The starting design was a 74-residue minibinder with two helices and three strands, lying against the strands of an S24 family peptidase from Methylosinus.

Target: MGFNGKTRAATPDAAQLIRSTGFSMAPTIADRALIMVDRFSRDVVDGEIYVVSLGDEVRIKRVHKAISGKITLESDNDDKRLFPDEELSPADSMQLRVRGRAFWTEKEL

Starting binder: SEYDSVKFEVVFTPKELEKLIKKLRRSAPKNKNPYYSELMTEMADKLEEARKDFLKNGIDDDDLEIRVVFRRKR

Computed backbone of the complex, before any changes:
């Protein structure tokens, strides 16, 4: 990590900084917030926030894992019409990639 | 569109980067998990190194942007 001139590639060991846009995790994560992600924390702890991907789509959601293995992606925004929770099918649950745990944003998580 | 998106490449002016470094250093000791406190401190150190390397080229202009890219290793 680091820049000489305008761009320099870096690979931190565990921590990664990302920027999120959108309102699905408001007020927990603000629109355009910087988020720090632990790339080594990929085993779901029920109710924690993760960066996940399903196919080509990357999202930040609160992840619930039932004893059955059923995964639900929760949007923290209370407007469930715009930001519904997503109960994953068994097939989608198997295809879900957990990229890391979001553990900090520009305001405390 | 109200679609959420995630950017793995983050862009800062030198002033924004300085402010972020200060915020991380203030926040790190407040995290209840010592592991995450250390990750935050390590990130602040790496960002400060990047900021210093950028400024070494003699340009300190808030109209210029520092692009931080996290690449995968194989």
């Amino acid at each position: 990590m680091g820049f000489n001139g305008k761009t320099r590639a870096a690979t931190p060991d565990a921590a990664q900084l990302i920027r999120s846009t959108g309102f699905s995790m408001a007020p927990t994560i603000a629109d355009r917030a910087l988020i720090m992600v632990d790339r080594f924390s990929r085993d779901v702890v029920d109710g924690e926030i993760y960066v996940v991907s399903l196919g080509d789509e990357v999202r930040i959601k609160r992840v619930h894992k039932a004893i059955s293995g059923k995964i639900t992606l929760e949007s923290d925004n209370d407007d469930k019409r715009l930001f519904p929770d997503e109960e994953l099918s068994p097939a989608d649950s198997m295809q879900l990639r957990v990229r890391g745990r979001a553990f900090w944003t520009e305001k405390e998580l | 569109s109200e679609y959420d998106s995630v950017k793995f490449e983050v862009v800062f002016t030198p002033k924004e980067l300085e402010k972020l470094i200060k915020k991380l250093r203030r926040s790190a000791p407040k995290n209840k998990n010592p592991y995450y406190s250390e990750l935050m401190t390590e990130m602040a150190d790496k960002l400060e190194e990047a900021r210093k390397d950028f400024l070494k080229n003699g340009i300190d202009d808030d109209d210029l942007e520092i692009r931080v890219v996290f690449r995968r290793k194989r």

Binder Val6, Phe8 and Val10 gathered around target Ile18, while the helices covered target Leu34, Met36, Phe103 and Trp104. All structures and outcomes here were computed, and none was measured.

## K30R

With K30R in place, the binder was predicted to bind about as well as before. Lys30, on the first helix, only grazed target Glu108, and arginine found no lasting partner. The starting design remained the baseline.

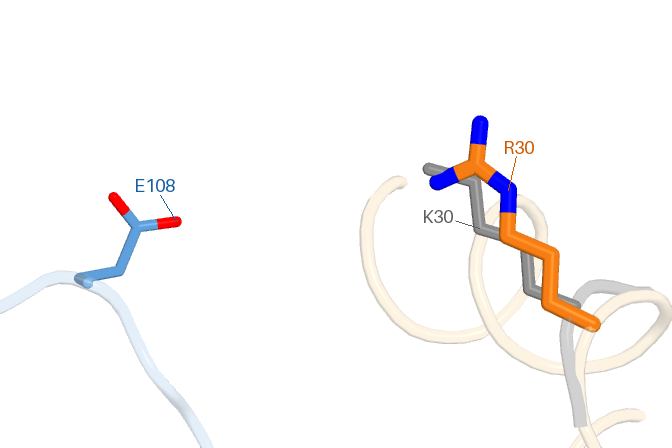
K30R near target Glu108, with the old side chain gray, the new one orange and target residues blue. Here and below, any dashes link polar atoms that lie close in one sampled model; the text counts only contacts that most of the models share.

## M43I and K46F

For the M43I and K46F variant, predicted binding weakened. On the second helix, Ile43 kept target Ala15 and Met36 but lost Gln16, while Phe46 leaned on target Thr11. Binder Tyr35 and Leu39 also let go of target Asp38. Neither mutation was kept.

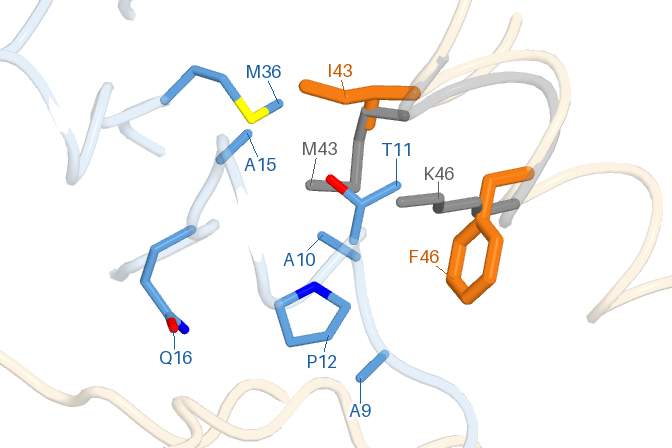
M43I and K46F with target Thr11, Ala15, Gln16 and Met36.

## S5A, K23A, Y35N and R72K

In a word, the prediction for S5A, K23A, Y35N and R72K was worse. Ala5 lost the side-chain hydrogen bond to target Thr21, Asn35 failed to hold target Asp38, and the binder shifted. These losses may have outweighed any relief from removing Arg72 beside the like-charged target Arg99.

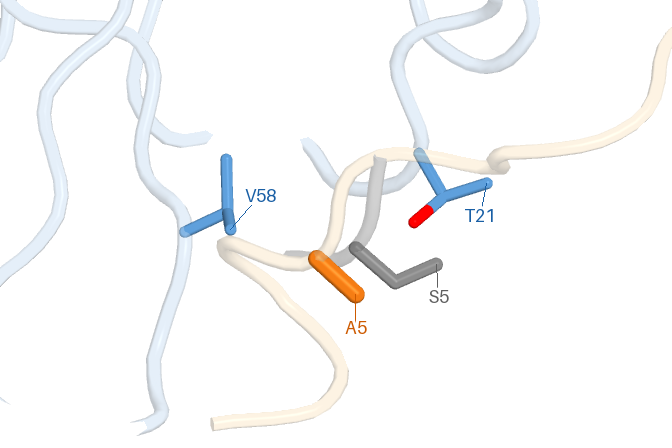
S5A with target Thr21 and Val58.

## Y35R, M40F, D53E and N57D

Next came Y35R, M40F, D53E and N57D, which left predicted binding about the same. Arg35 formed a salt bridge with target Asp38, and Phe40 reached target Met36, whereas Glu53 and Asp57 made no lasting contact. The contacts did not explain the lack of gain, and the baseline stood.

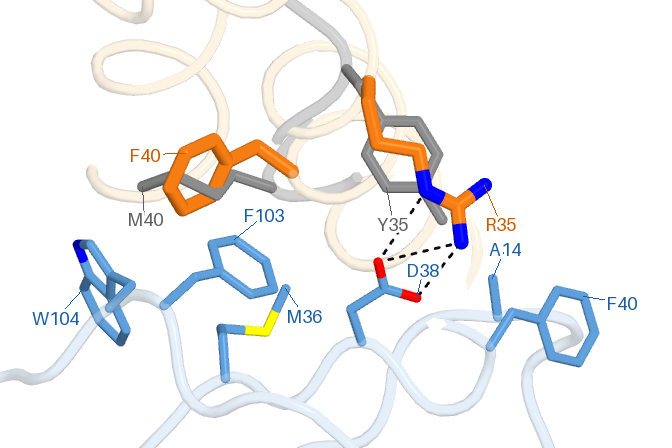
M40F and Y35R with target Met36, Asp38, Phe103 and Trp104.

## M40F

Introduced alone, M40F improved predicted binding and became part of the baseline. The ring kept methionine's contacts with target Phe103 and Trp104 and added Met36, probably filling this hydrophobic patch more fully. The binder resettled, bringing its Phe12 and Glu16 against target Leu109. The previous variant's other mutations had apparently masked the benefit.

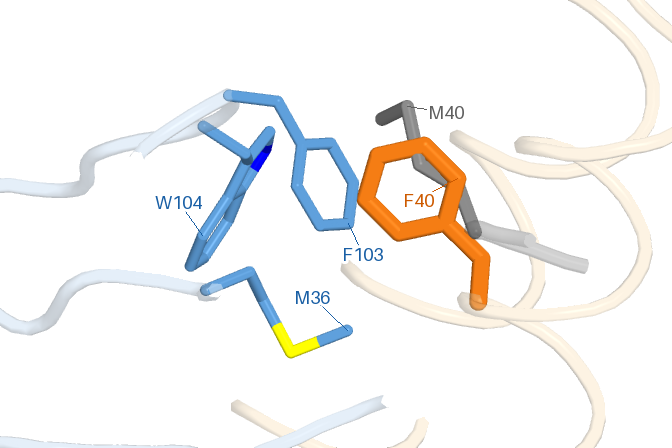
M40F with target Met36, Phe103 and Trp104.

## D4Q, S5R, F8D and M43R

With D4Q, S5R, F8D and M43R, the binder was expected to bind far worse. Gln4 found new hydrogen bonds, but Asp8 gave up target Ile18 and Val58, and Arg43 lost target Gln16 and Leu17. Placing charges at two largely hydrophobic contacts was a likely cost.

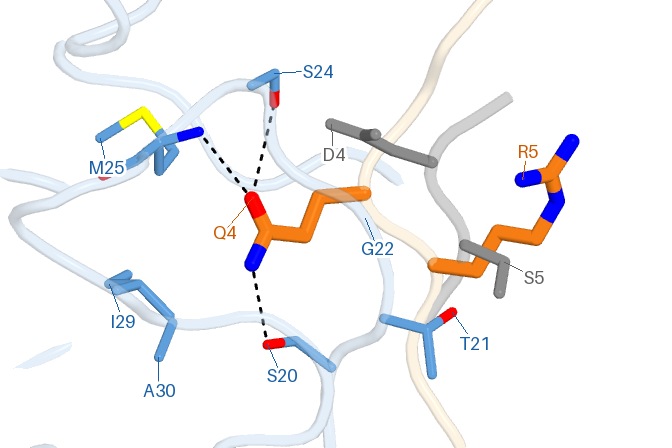
D4Q and S5R with target Ser20, Thr21, Ser24 and Met25.

## S5N, M43Q, K46L and F70L

For S5N, M43Q, K46L and F70L together, modelled binding strength fell sharply. Asn5 preserved the backbone pairing with target Thr21, but Gln43 retained only target Met36 and Leu70 lost target Leu17. The binder shifted, and thinner packing along target Ala15 to Leu17 plausibly contributed to the decline.

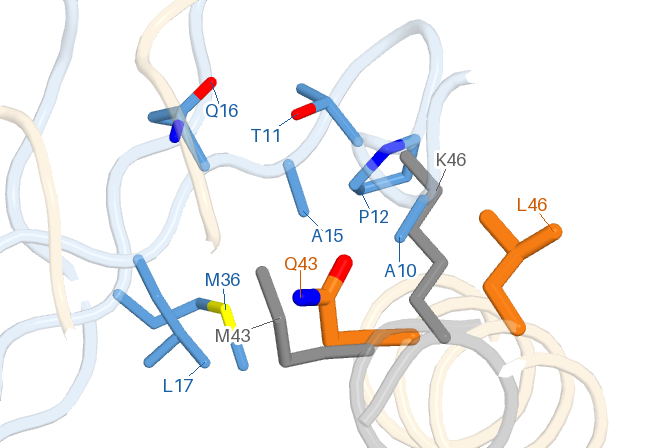
M43Q and K46L with target Pro12, Gln16, Leu17 and Met36.

## K46V and L64E

The computed verdict on K46V and L64E was better, and both were carried forward. Lys46 had formed a salt bridge with target Asp13; valine instead nestled against target Ala10 and Pro12, a surface suited to a small hydrophobic group. Glu64, in a loop, just reached the oppositely charged target Lys6. Either mutation could have supplied the gain.

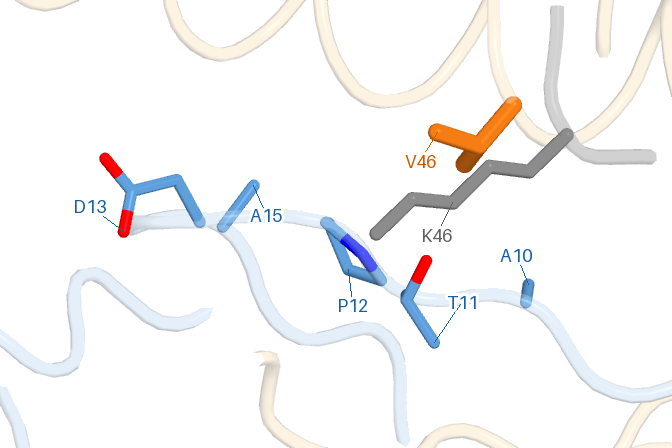
K46V with target Ala10, Pro12 and Asp13.

## L20R, Y35F, E42V and D53P

Then came L20R, Y35F, E42V and D53P, which badly hurt predicted binding. Arg20 gained a salt bridge to target Glu106, but Phe35 lost target Asp38, and Val42 could not reproduce glutamate's hydrogen bonds to the target backbone from Asp13 to Ala15. Pro53 removed a salt bridge to target Arg8 and may also have strained the second helix.

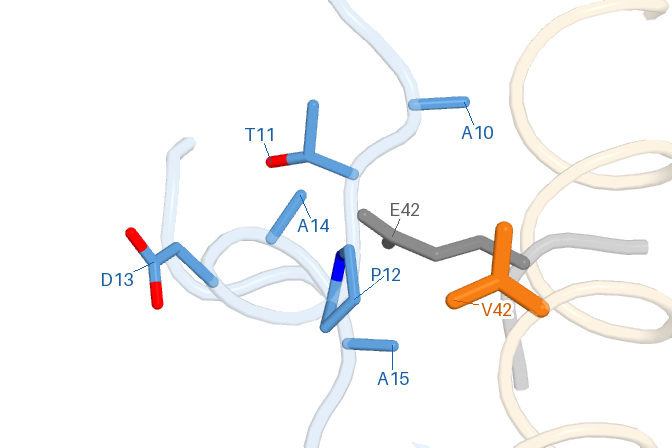
E42V with the target stretch from Ala10 to Ala15.

## Y3W, Y35R, R67E and R72P

Introduced together, Y3W, Y35R, R67E and R72P improved modelled binding and gave the new baseline. Trp3 only brushed the target. Arg35 turned a hydrogen bond with target Asp38 into a salt bridge, and Glu67, on the third strand, added a hydrogen bond to target Thr7. Pro72 stayed against target Arg39 without arginine's like charge, while binder Lys73 and Arg74 gained backbone hydrogen bonds. Better charge matching was a plausible reason, though no mutation was isolated.

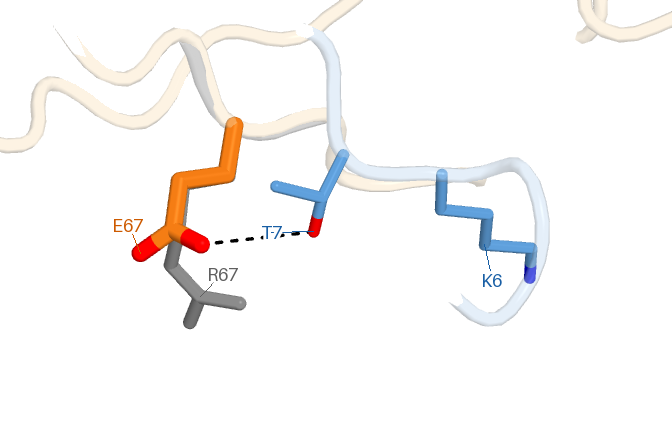
R67E with target Lys6 and Thr7.

## E42Y

With only E42Y changed, the binder was predicted to bind far worse. Glu42, on the second helix, had hydrogen-bonded to the backbone of target Asp13, Ala14 and Ala15; tyrosine still packed there but kept only the bond to Asp13. A carboxylate can accept bonds from several backbone amides, which apparently mattered more than repulsion from target Asp13.

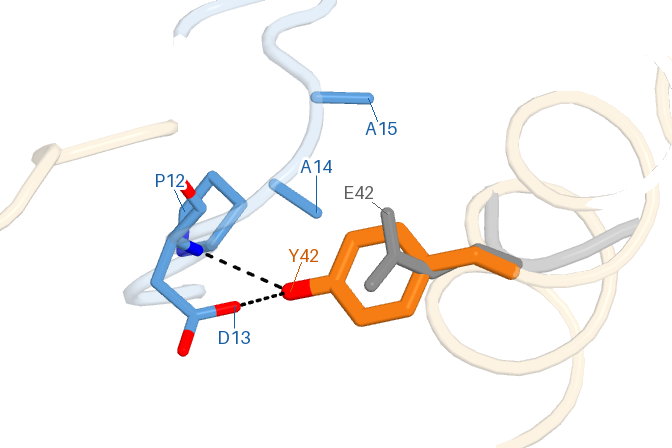
E42Y with target Pro12, Asp13, Ala14 and Ala15.

## K7M, A50I, E67M and P72E

For the K7M, A50I, E67M and P72E variant, expected binding strength dropped. Met7 kept its backbone pairing, Ile50 added target Ala10, and Glu72 formed salt bridges with target Arg39 and Arg99. However, Met67 lost the hydrogen bond to target Thr7, and binder Lys73 and Arg74 lost their backbone bonds. The tail's shape may have counted for more than added charge pairs.

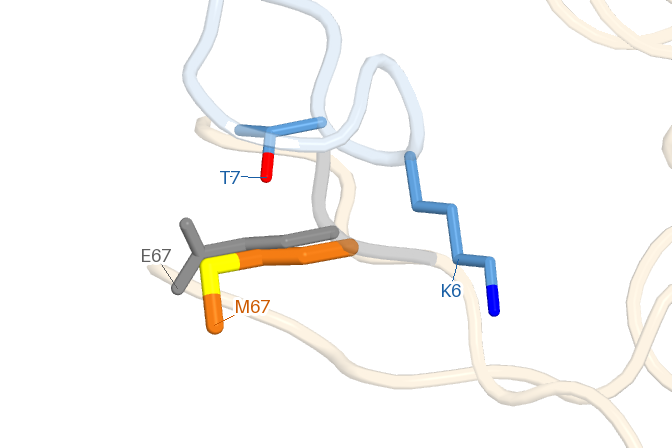
E67M with target Lys6 and Thr7.

## D4E and F54M

In brief, the prediction for D4E and F54M was far worse. The longer Glu4 lost aspartate's hydrogen bond to target Ser24. Phe54, on the second helix, had covered target Lys6, Thr7 and Arg8, and methionine held none of them. Both mutations looked mild, yet each removed a contact.

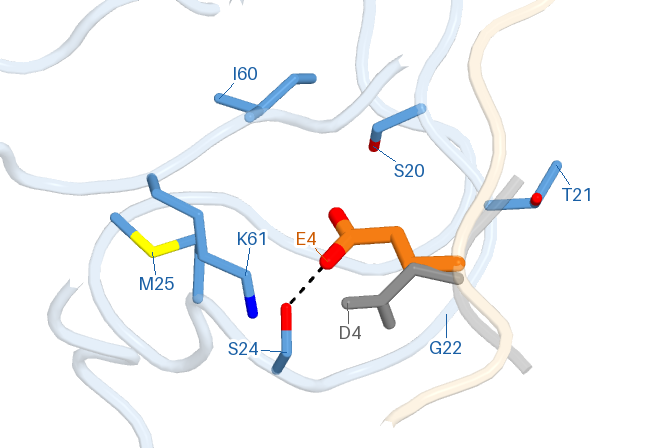
D4E with target Thr21, Gly22 and Ser24.

## S1Y, V6I, M43F and K73R

The next set, S1Y, V6I, M43F and K73R, greatly weakened computed binding. Tyr1, Ile6 and Phe43 each found new contacts, but Phe43 lost target Gln16 and Arg73 lost the backbone pairing with target Pro12. The binder shifted and its Phe40 left target Met36, perhaps crowded by the new ring nearby.

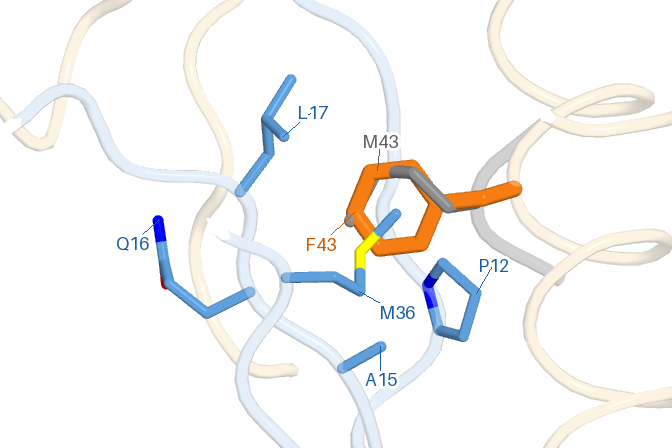
M43F with target Pro12, Ala15, Gln16, Leu17 and Met36.

## V10I

When introduced, V10I had little effect on predicted binding and was not kept. On the second strand, valine touched target Ile18, and isoleucine also reached Leu17, Arg19 and Leu34. The site evidently had room, but the extra contacts brought no clear benefit.

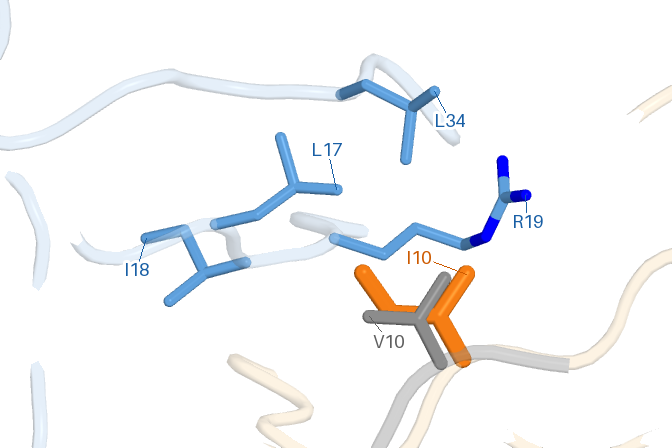
V10I with target Leu17, Ile18, Arg19 and Leu34.

## E42K and D53G

With E42K and D53G in place, the binder was modelled to bind far worse. Although opposite in charge to target Asp13, Lys42 made no lasting contact and forfeited glutamate's bonds to the target backbone. Gly53 also surrendered the salt bridge to target Arg8, so the cost could not be assigned to one mutation.

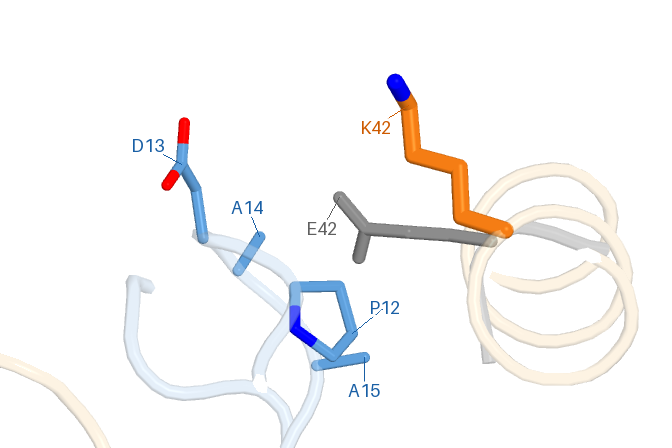
E42K with target Pro12, Asp13, Ala14 and Ala15.

## E42K and V69L

For E42K with V69L, predicted binding strength fell steeply. Leu69 preserved the backbone pairing with target Arg8 and Ala10, but Lys42 again disengaged, and binder Arg71 lost its pairing with target Ala10. Since binder Asp53 was intact this time, losing Glu42 was the likelier cause.

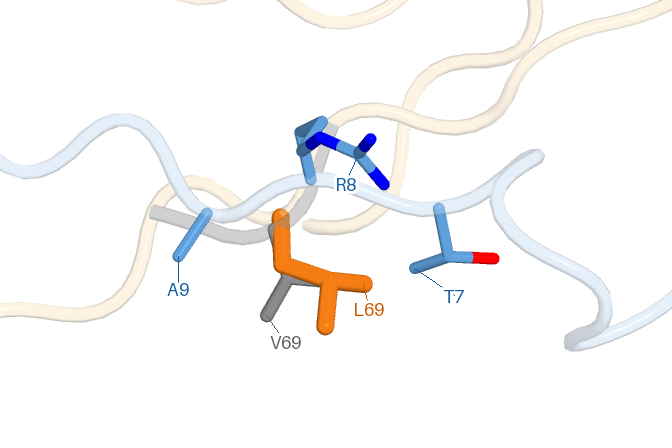
V69L with target Thr7, Arg8 and Ala9.

## What the predictions favored

The best design carried M40F, K46V, L64E, Y3W, Y35R, R67E and R72P. It was predicted to bind far better than the start, with a confidently modelled interface.

Final binder: SEWDSVKFEVVFTPKELEKLIKKLRRSAPKNKNPRYSELFTEMADVLEEARKDFLKNGIDDDDEEIEVVFRPKR

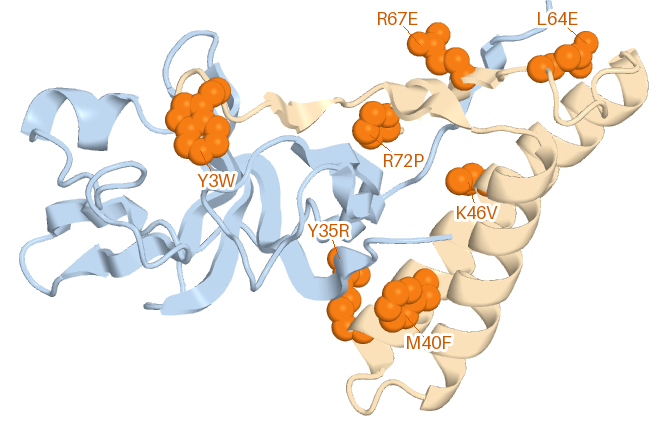
The final complex, with the target pale blue, the binder pale orange and side chains that differ from the start as orange spheres.

The predictions favored a binder that paired backbones with the target in two places: its first strand along target Arg19 to Thr21, and its third strand and tail along target Lys6 to Pro12. The second helix supplied the best-supported side chains, each tested by a single mutation: an aromatic ring at 40 against target Met36, Phe103 and Trp104, and glutamate at 42 holding the target backbone from Asp13 to Ala15.

Evidence from combined mutations was less direct. For packing, it favored flexible methionine at binder position 43, small hydrophobic valine at 46, phenylalanines at 8 and 54, and proline at 72. For polar contacts, it favored Asp4, Arg35, Asp53, Glu64 and Glu67, facing target Ser24, Asp38, Arg8, Lys6 and Thr7 respectively.

The predictions argued against replacing binder Glu42 or Met43, putting charges into the hydrophobic contacts, or trading backbone hydrogen bonds for an apparently attractive charge pair.